Changing a minibinder against Vibrio OsmC

The starting design was a 63-residue minibinder, two helices joined by a loop, modelled against the osmotically inducible protein OsmC from Vibrio. All structures and binding outcomes here were predicted by computer rather than measured.

Target: MGIRVKPEQYGPIIAELRDNNVIYFGLKGTELTTSPPFDRPANMLLYSVASCLILSLQAVAKRKKIAIDPFHIEISAHKGAKLPIQIVQYDVVLSSSIHTDREIAASLLKSAKAICTVSNSLSGQFNLSVK

Starting design: MSKEEIREMIIEEIINDILEAGDILYTILGKDPGSPRGEAVAAPFLKGFAEMLKQKIRRLLAQ

The two are predicted to dock like this:
Amino acid sequence: MGIRVKPEQYGPIIAELRDNNVIYFGLKGTELTTSPPFDRPANMLLYSVASCLILSLQAVAKRKKIAIDPFHIEISAHKGAKLPIQIVQYDVVLSSSIHTDREIAASLLKSAKAICTVSNSLSGQFNLSVK
Amino acid sequence: MSKEEIREMIIEEIINDILEAGDILYTILGKDPGSPRGEAVAAPFLKGFAEMLKQKIRRLLAQ
């Protein structure tokens, strides 16, 4: 335990693809920048997962010839209570701005997760949703 | 806060970051620690962590 209090949750972080085709990053509720903030190790991991998902979303949409609009990904991660201490769950939220049809947005996210090497290389459970 | 207290605070931040990075590596490598997929994520994570750590060490040395 020591004197430090470990958070039960990391993030939420935001990765946002804007109409200039550039990804912006930051903690939810803060000004987003083109370089992920170097604030703590877990957030750097979440930015990497979010970047991979955005690139995968673009690839899947292109392959399926589905037009997409600017969107963002929000990721939170949760630590387990047992040793070894590690992230056991990721909550991934895709903004509904990506497409007017919510079923299409959800299908794109599921397909993107399936080809996302970074997220598939991690232990833990991924919960995907569209908001 | 004295210069010594500020330096100790930064040292504690660095130590805590190293411990957290260990937890993240265990997350990356936990199910399949020798796999090419896990190692492919671990390498760029370690590079980013090293850059972050370098910036904090520079802050410490400026005290």
């Amino acid at each position: 335990m020591g004197i430090r209090v470990k958070p039960e949750q990391y993030g939420p972080i935001i990765a946002e693809l804007r109409d200039n085709n550039v990804i912006y990053f930051g903690l939810k509720g803060t000004e987003l920048t083109t370089s992920p903030p170097f604030d703590r190790p877990a957030n750097m991991l979440l930015y990497s997962v979010a970047s991979c998902l955005i690139l995968s979303l673009q690839a899947v949409a292109k392959r399926k010839k589905i037009a997409i609009d600017p969107f963002h990904i929000e990721i939170s991660a949760h630590k387990g209570a047992k040793l070894p201490i590690q992230i056991v769950q990721y909550d991934v939220v895709l903004s509904s701005s990506i497409h007017t049809d919510r079923e299409i947005a959800a299908s794109l996210l599921k397909s993107a997760k399936a080809i996302c090497t970074v997220s598939n290389s991690l232990s833990g459970q991924f919960n995907l949703s569209v908001k | 806060m004295s210069k010594e207290e500020i330096r100790e605070m930064i040292i504690e931040e660095i130590i805590n970051d190293i411990l957290e990075a260990g937890d993240i590596l265990y997350t990356i490598l936990g199910k399949d620690p020798g796999s090419p997929r896990g190692e492919a994520v671990a390498a760029p994570f370690l590079k980013g962590f090293a850059e972050m750590l370098k910036q904090k060490i520079r802050r410490l040395l400026a005290q």

The binder sat around Pro41, in a helix of the target, touching it with Asp17, Glu20, Ala21 and Ile24 from its first helix and Phe45, Phe49 and Met52 from its second. Glu20 also formed a salt bridge with the target's Arg40. Further along, the binder's Asp23, Tyr26, Thr27 and Ile28 met target loops around Ile85 and Leu122. Each candidate was made from the running best and compared with it, and all changes were to the binder.

The first candidate combined P44D and Q55R in the second helix, and its predicted effect on binding was favorable. Neither original residue had a steady target contact. Asp44 still had none, but Arg55 lay against the target's Phe38, a good partner for arginine's flat, charged tip. The binder's Lys31 also gained a hydrogen bond to the backbone of target Asn120. Removing a proline may have steadied the helix too, so neither change could claim the credit. Both were kept.

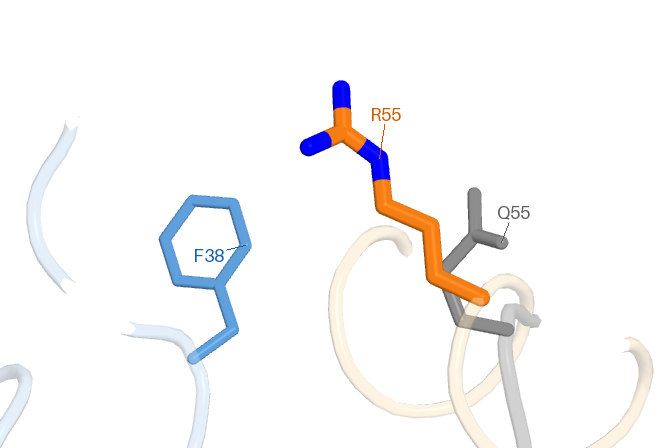
Q55R beside the target's Phe38, with the old side chain gray, the new one orange and target residues blue. Dashes in these pictures mark polar contacts in a single prediction; the text goes by what most predictions agree on, which may be fewer bonds.

K47S, in the second helix, was expected to lower affinity sharply, and the variant had no reliable binding pose. Lys47 had made no lasting contact with the target, so the interface offered no explanation. Serine favors helices less than lysine does, which may have mattered.

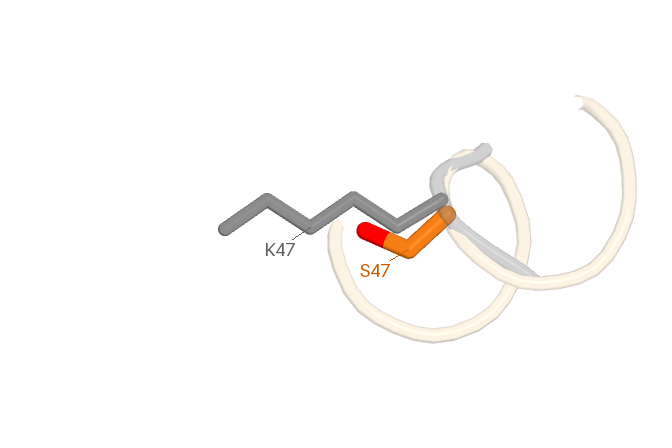
K47S, with no target residue near enough to draw.

G38N with E39Q, early in the second helix, was a predicted gain for binding. Gly38 had only grazed the target's Ser121, whereas Asn38 rested against it and formed a hydrogen bond, as suits a small amide facing a serine. Position 39 stayed out of contact, and the binder's Asn16 picked up target Arg4. The pair was carried forward.

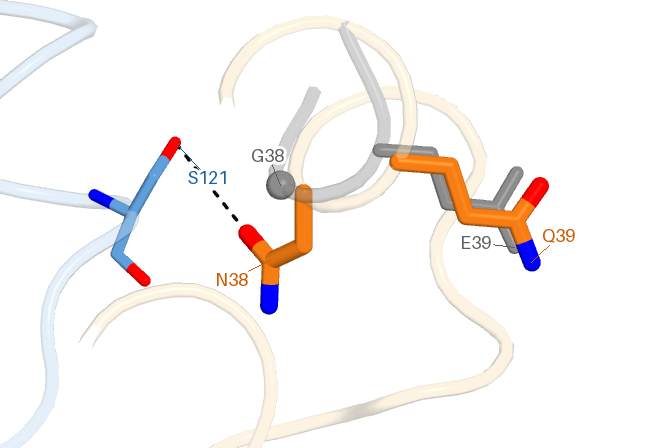
G38N and E39Q with the target's Ser121.

The modelled affinity of the variant with E20M, A21E and K31F came out far behind the running best, without a trustworthy pose. Methionine could not reproduce Glu20's salt bridge to target Arg40 or its hydrogen bond to the Ala42 backbone. Glutamate put a charge where Ala21 had touched target Pro41, and phenylalanine replaced a loop lysine that had reached target Asn120 and Ser123. Any of these could have hurt.

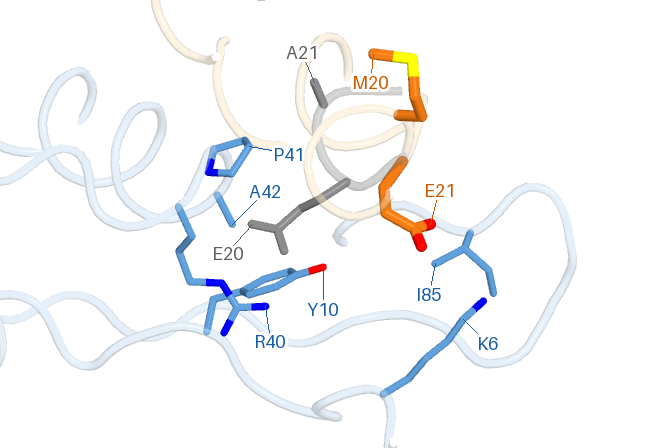
E20M and A21E with target residues including Arg40, Pro41 and Ala42.

The predicted effect of A50F, M52K and K54E, all in the second helix, was strongly detrimental, and the binder could not be placed with confidence. Ala50 and Lys54 had been off the interface, but Met52 had nestled among the target's Phe38, Arg40, Pro41 and Met44. A positive charge in that largely oily spot, next to an arginine, was the likeliest culprit.

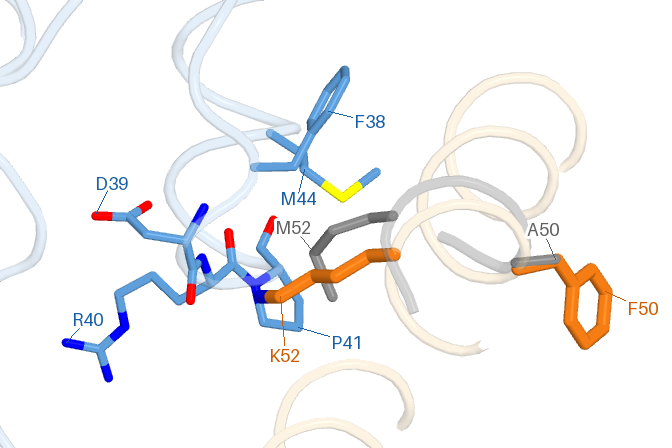
M52K and A50F with target residues including Phe38, Arg40 and Met44.

E20K and F49H together were expected to weaken binding greatly, and no dependable pose emerged. The first reversed the charge facing the target's Arg40, probably turning attraction into repulsion. The second put a smaller, more polar ring where Phe49 had covered target Pro41.

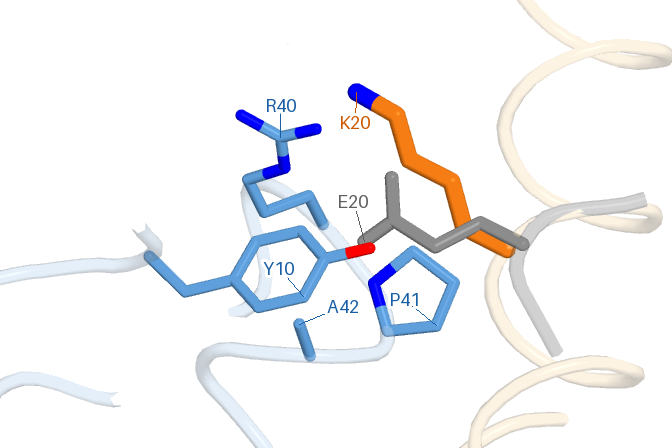
E20K with the target's Tyr10, Arg40, Pro41 and Ala42.

N38P was a large predicted loss for binding and left the pose uncertain. Proline had no side-chain amide to replace Asn38's hydrogen bond with target Ser121. Glycine had managed without that bond, however, so proline's rigid backbone may also have distorted this end of the second helix.

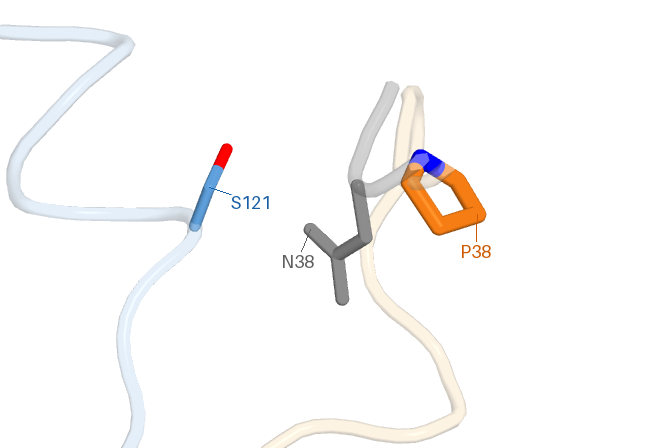
N38P beside the target's Ser121.

Set against the running best, the F45L and M52F variant fell far behind in computed affinity, with no convincing pose. Phe45 and Met52 had both touched the target's Pro41 and Met44. The replacements were still hydrophobic, which suggested that shape mattered: leucine covers less than an aromatic ring, and phenylalanine cannot bend as methionine does.

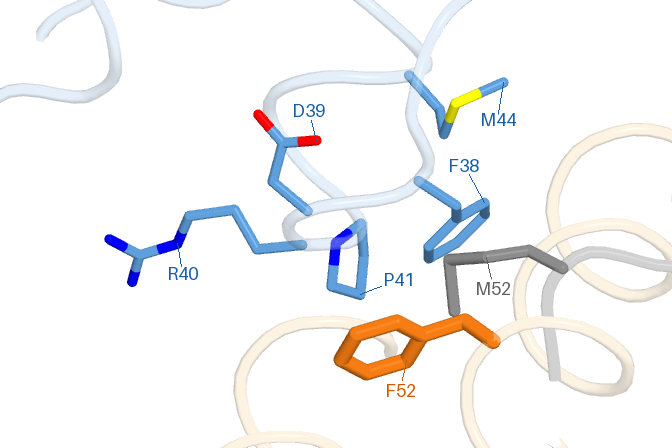
M52F with target residues including Phe38, Pro41 and Met44.

The effect of D23S with K56Q was predicted to be very unfavorable, and the model settled on no firm arrangement. Asp23 had leaned on the target's Ile85, while Lys56, late in the second helix, had hydrogen-bonded to the backbone of target Asp39. The shorter replacements may have fallen short of these partners.

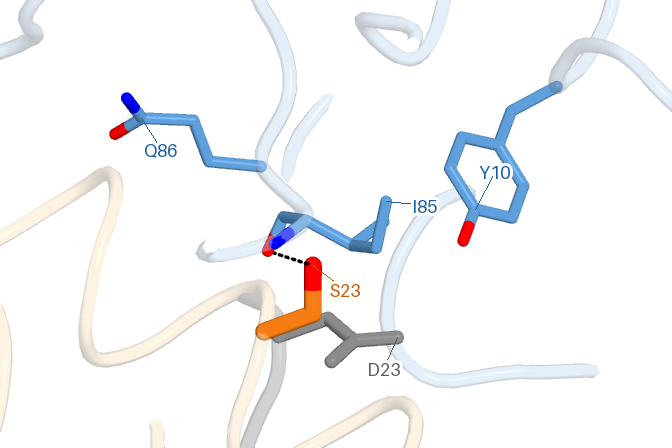
D23S with the target's Tyr10, Ile85 and Gln86.

D17F and F49V were expected to cut affinity steeply, and they yielded no reliable pose. Asp17 and Phe49 had met the target's Pro41 from different helices. Adding a ring on one side and removing one on the other plausibly crowded the first spot and left a gap at the second.

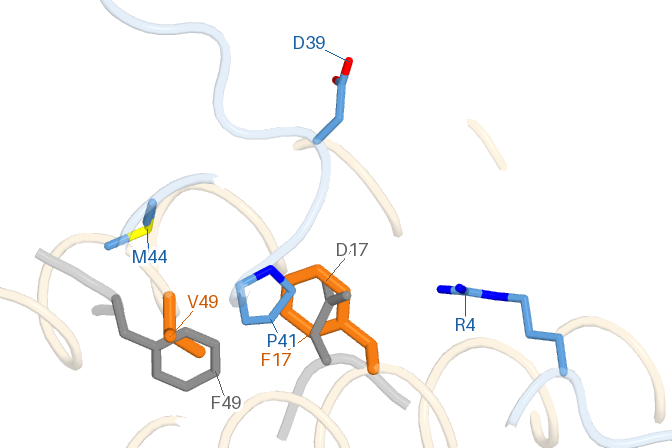
D17F and F49V with the target's Arg4, Asp39, Pro41 and Met44.

N16V with E20D was a heavy loss for predicted binding, leaving the binder's placement in doubt. Asn16 had touched the target's Arg4. Aspartate kept Glu20's charge but was one carbon shorter, perhaps too short to reach both Arg40 and the Ala42 backbone on the target. Valine's part could not be separated.

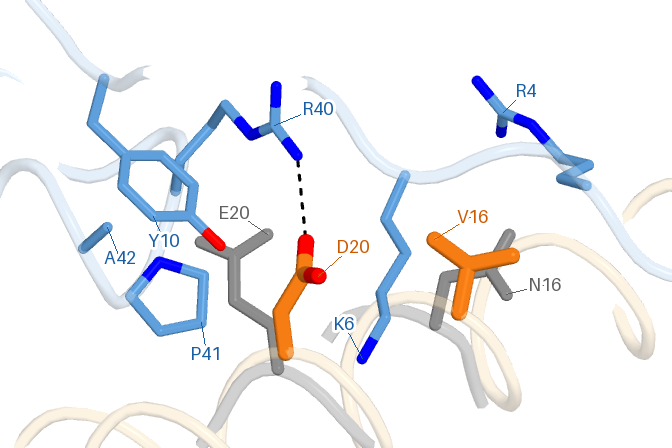
E20D and N16V with target residues including Arg4, Arg40 and Ala42.

The predicted affinity of the E12D and F45H variant trailed the running best by a wide margin, and its pose was unresolved. Glu12 had no regular target partner. Suspicion therefore fell on position 45, where polar histidine seemed a poorer match than phenylalanine for the target's nonpolar Pro41 and Met44.

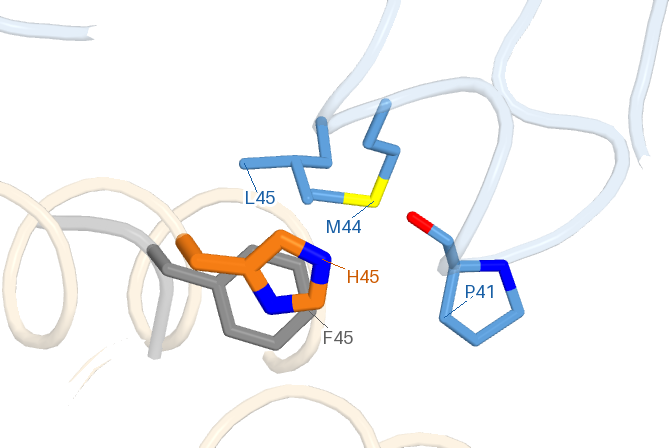
F45H with the target's Pro41, Met44 and Leu45.

The modelled effect of L19Q and G22K, in the first helix, was favorable. Neither position held a steady target contact before or after. Elsewhere, the binder's Asn38 gained a hydrogen bond to the backbone of target Ser121, and Asn16 let go of target Arg4. The benefit was presumably indirect, perhaps because lysine supports a helix better than glycine. Both changes stayed.

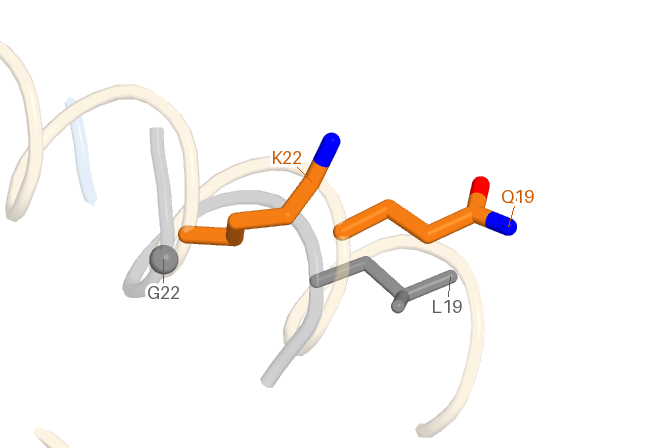
L19Q and G22K, with no target residue close enough to show.

T27I and I28T, late in the first helix, were expected to reduce affinity severely, and gave no credible pose. Thr27 had hydrogen-bonded to the backbone of target Ile87 and, through its own backbone, to Ser123. Ile28 had sat against target Leu45 and Leu122. The swap removed a hydroxyl from a hydrogen-bonding site and put one on an oily patch, probably a mismatch both ways.

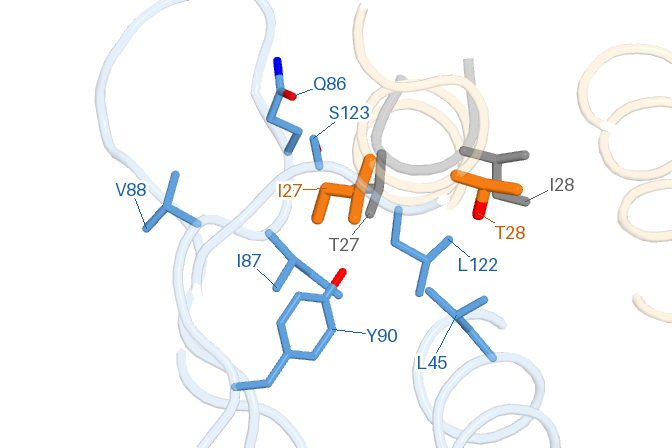
T27I and I28T with target residues including Leu45, Ile87, Leu122 and Ser123.

E20D with F45R was a major predicted loss for binding, with no well-defined pose. Glu20 had lain near the target's like-charged Glu8, but it had also touched Tyr10 and bonded to Arg40 and Ala42. Shortening it risked those contacts, while arginine brought a charge to Phe45's place against target Pro41 and Met44.

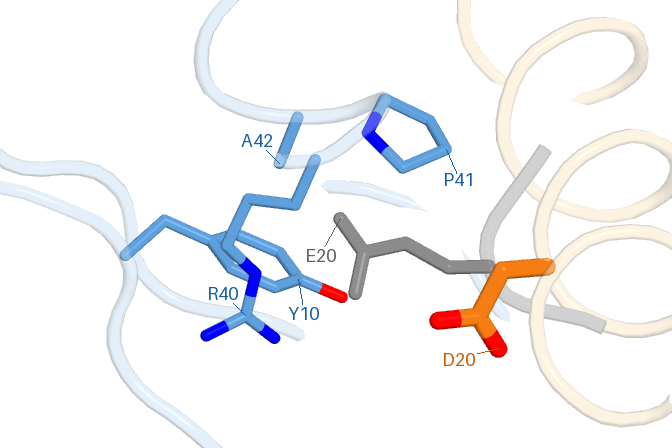
E20D with the target's Tyr10, Arg40, Pro41 and Ala42.

The computed affinity of the I28M variant came out far below the running best, and its pose was unreliable. This lone change kept the side chain hydrophobic, so the target's Leu45 and Leu122 apparently preferred isoleucine's compact, branched shape to a longer, floppier chain.

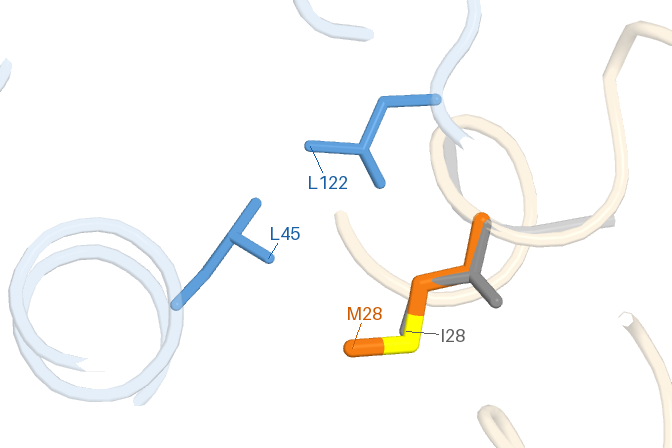
I28M with the target's Leu45 and Leu122.

The predicted effect of M9E, in the first helix, was favorable. Neither residue made steady contact with the target. The binder's Glu51 gained a contact with target Phe38, while Ala21 lost Pro41 and Lys56 lost its bond to Asp39. These shifts did not clearly explain the result, though glutamate would suit a water-facing position. The change was kept.

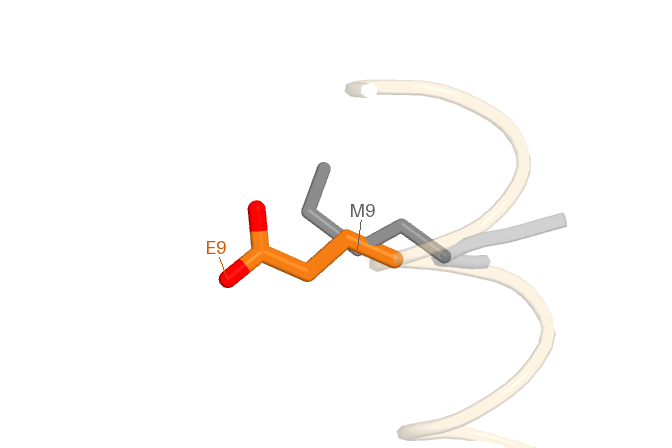
M9E, with no target residue within drawing range.

D32N, R37E and A50K were together expected to raise affinity. Position 32 in the loop and position 50 in the second helix stayed off the interface. Arg37 had touched the target's Thr117, whereas Glu37 only brushed Ser121. The binder's Ala21 regained target Pro41, and Asn38 lost one hydrogen bond to Ser121 but retained the one to its backbone. The contacts gave no clear reason for the improvement, and all three changes were adopted.

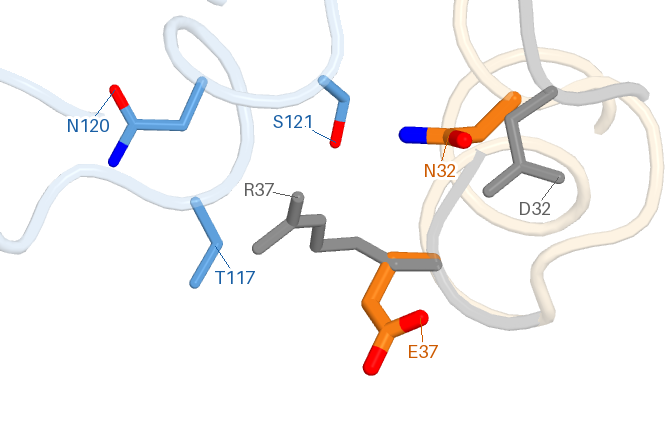
R37E and D32N with the target's Thr117, Asn120 and Ser121.

That candidate was the best overall, with a confidently modelled interface and predicted binding far better than the starting design's.

Final design: MSKEEIREEIIEEIINDIQEAKDILYTILGKNPGSPENQAVAADFLKGFKEMLKRKIRRLLAQ

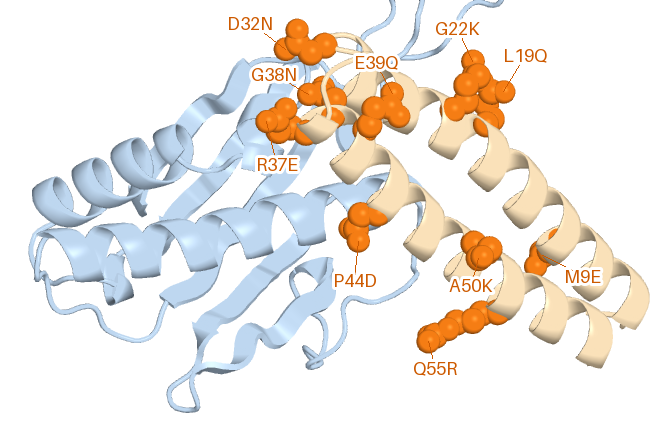
The final complex, with the target pale blue, the binder pale orange and side chains that differ from the start as orange spheres.

The predictions favored a close, largely nonpolar fit around the target's Pro41, with binder Ile24, aromatic Phe45 and Phe49, and flexible Met52. They favored a full-length glutamate at binder position 20 for target Arg40 and the Ala42 backbone, threonine at 27 for Ile87 and Ser123, and branched isoleucine at 28 for Leu45 and Leu122. At the edges, binder Asn38 suited target Ser121, and Arg55 suited Phe38. Apart from position 28, these preferences rested largely on contacts and grouped changes.

The predictions argued against charging or reshaping the hydrophobic core, shortening or reversing the charge of Glu20, and putting proline at binder position 38. Gains came from polar or charged residues at the rim or away from the target, although K47S showed that even a position without contacts could be costly to change.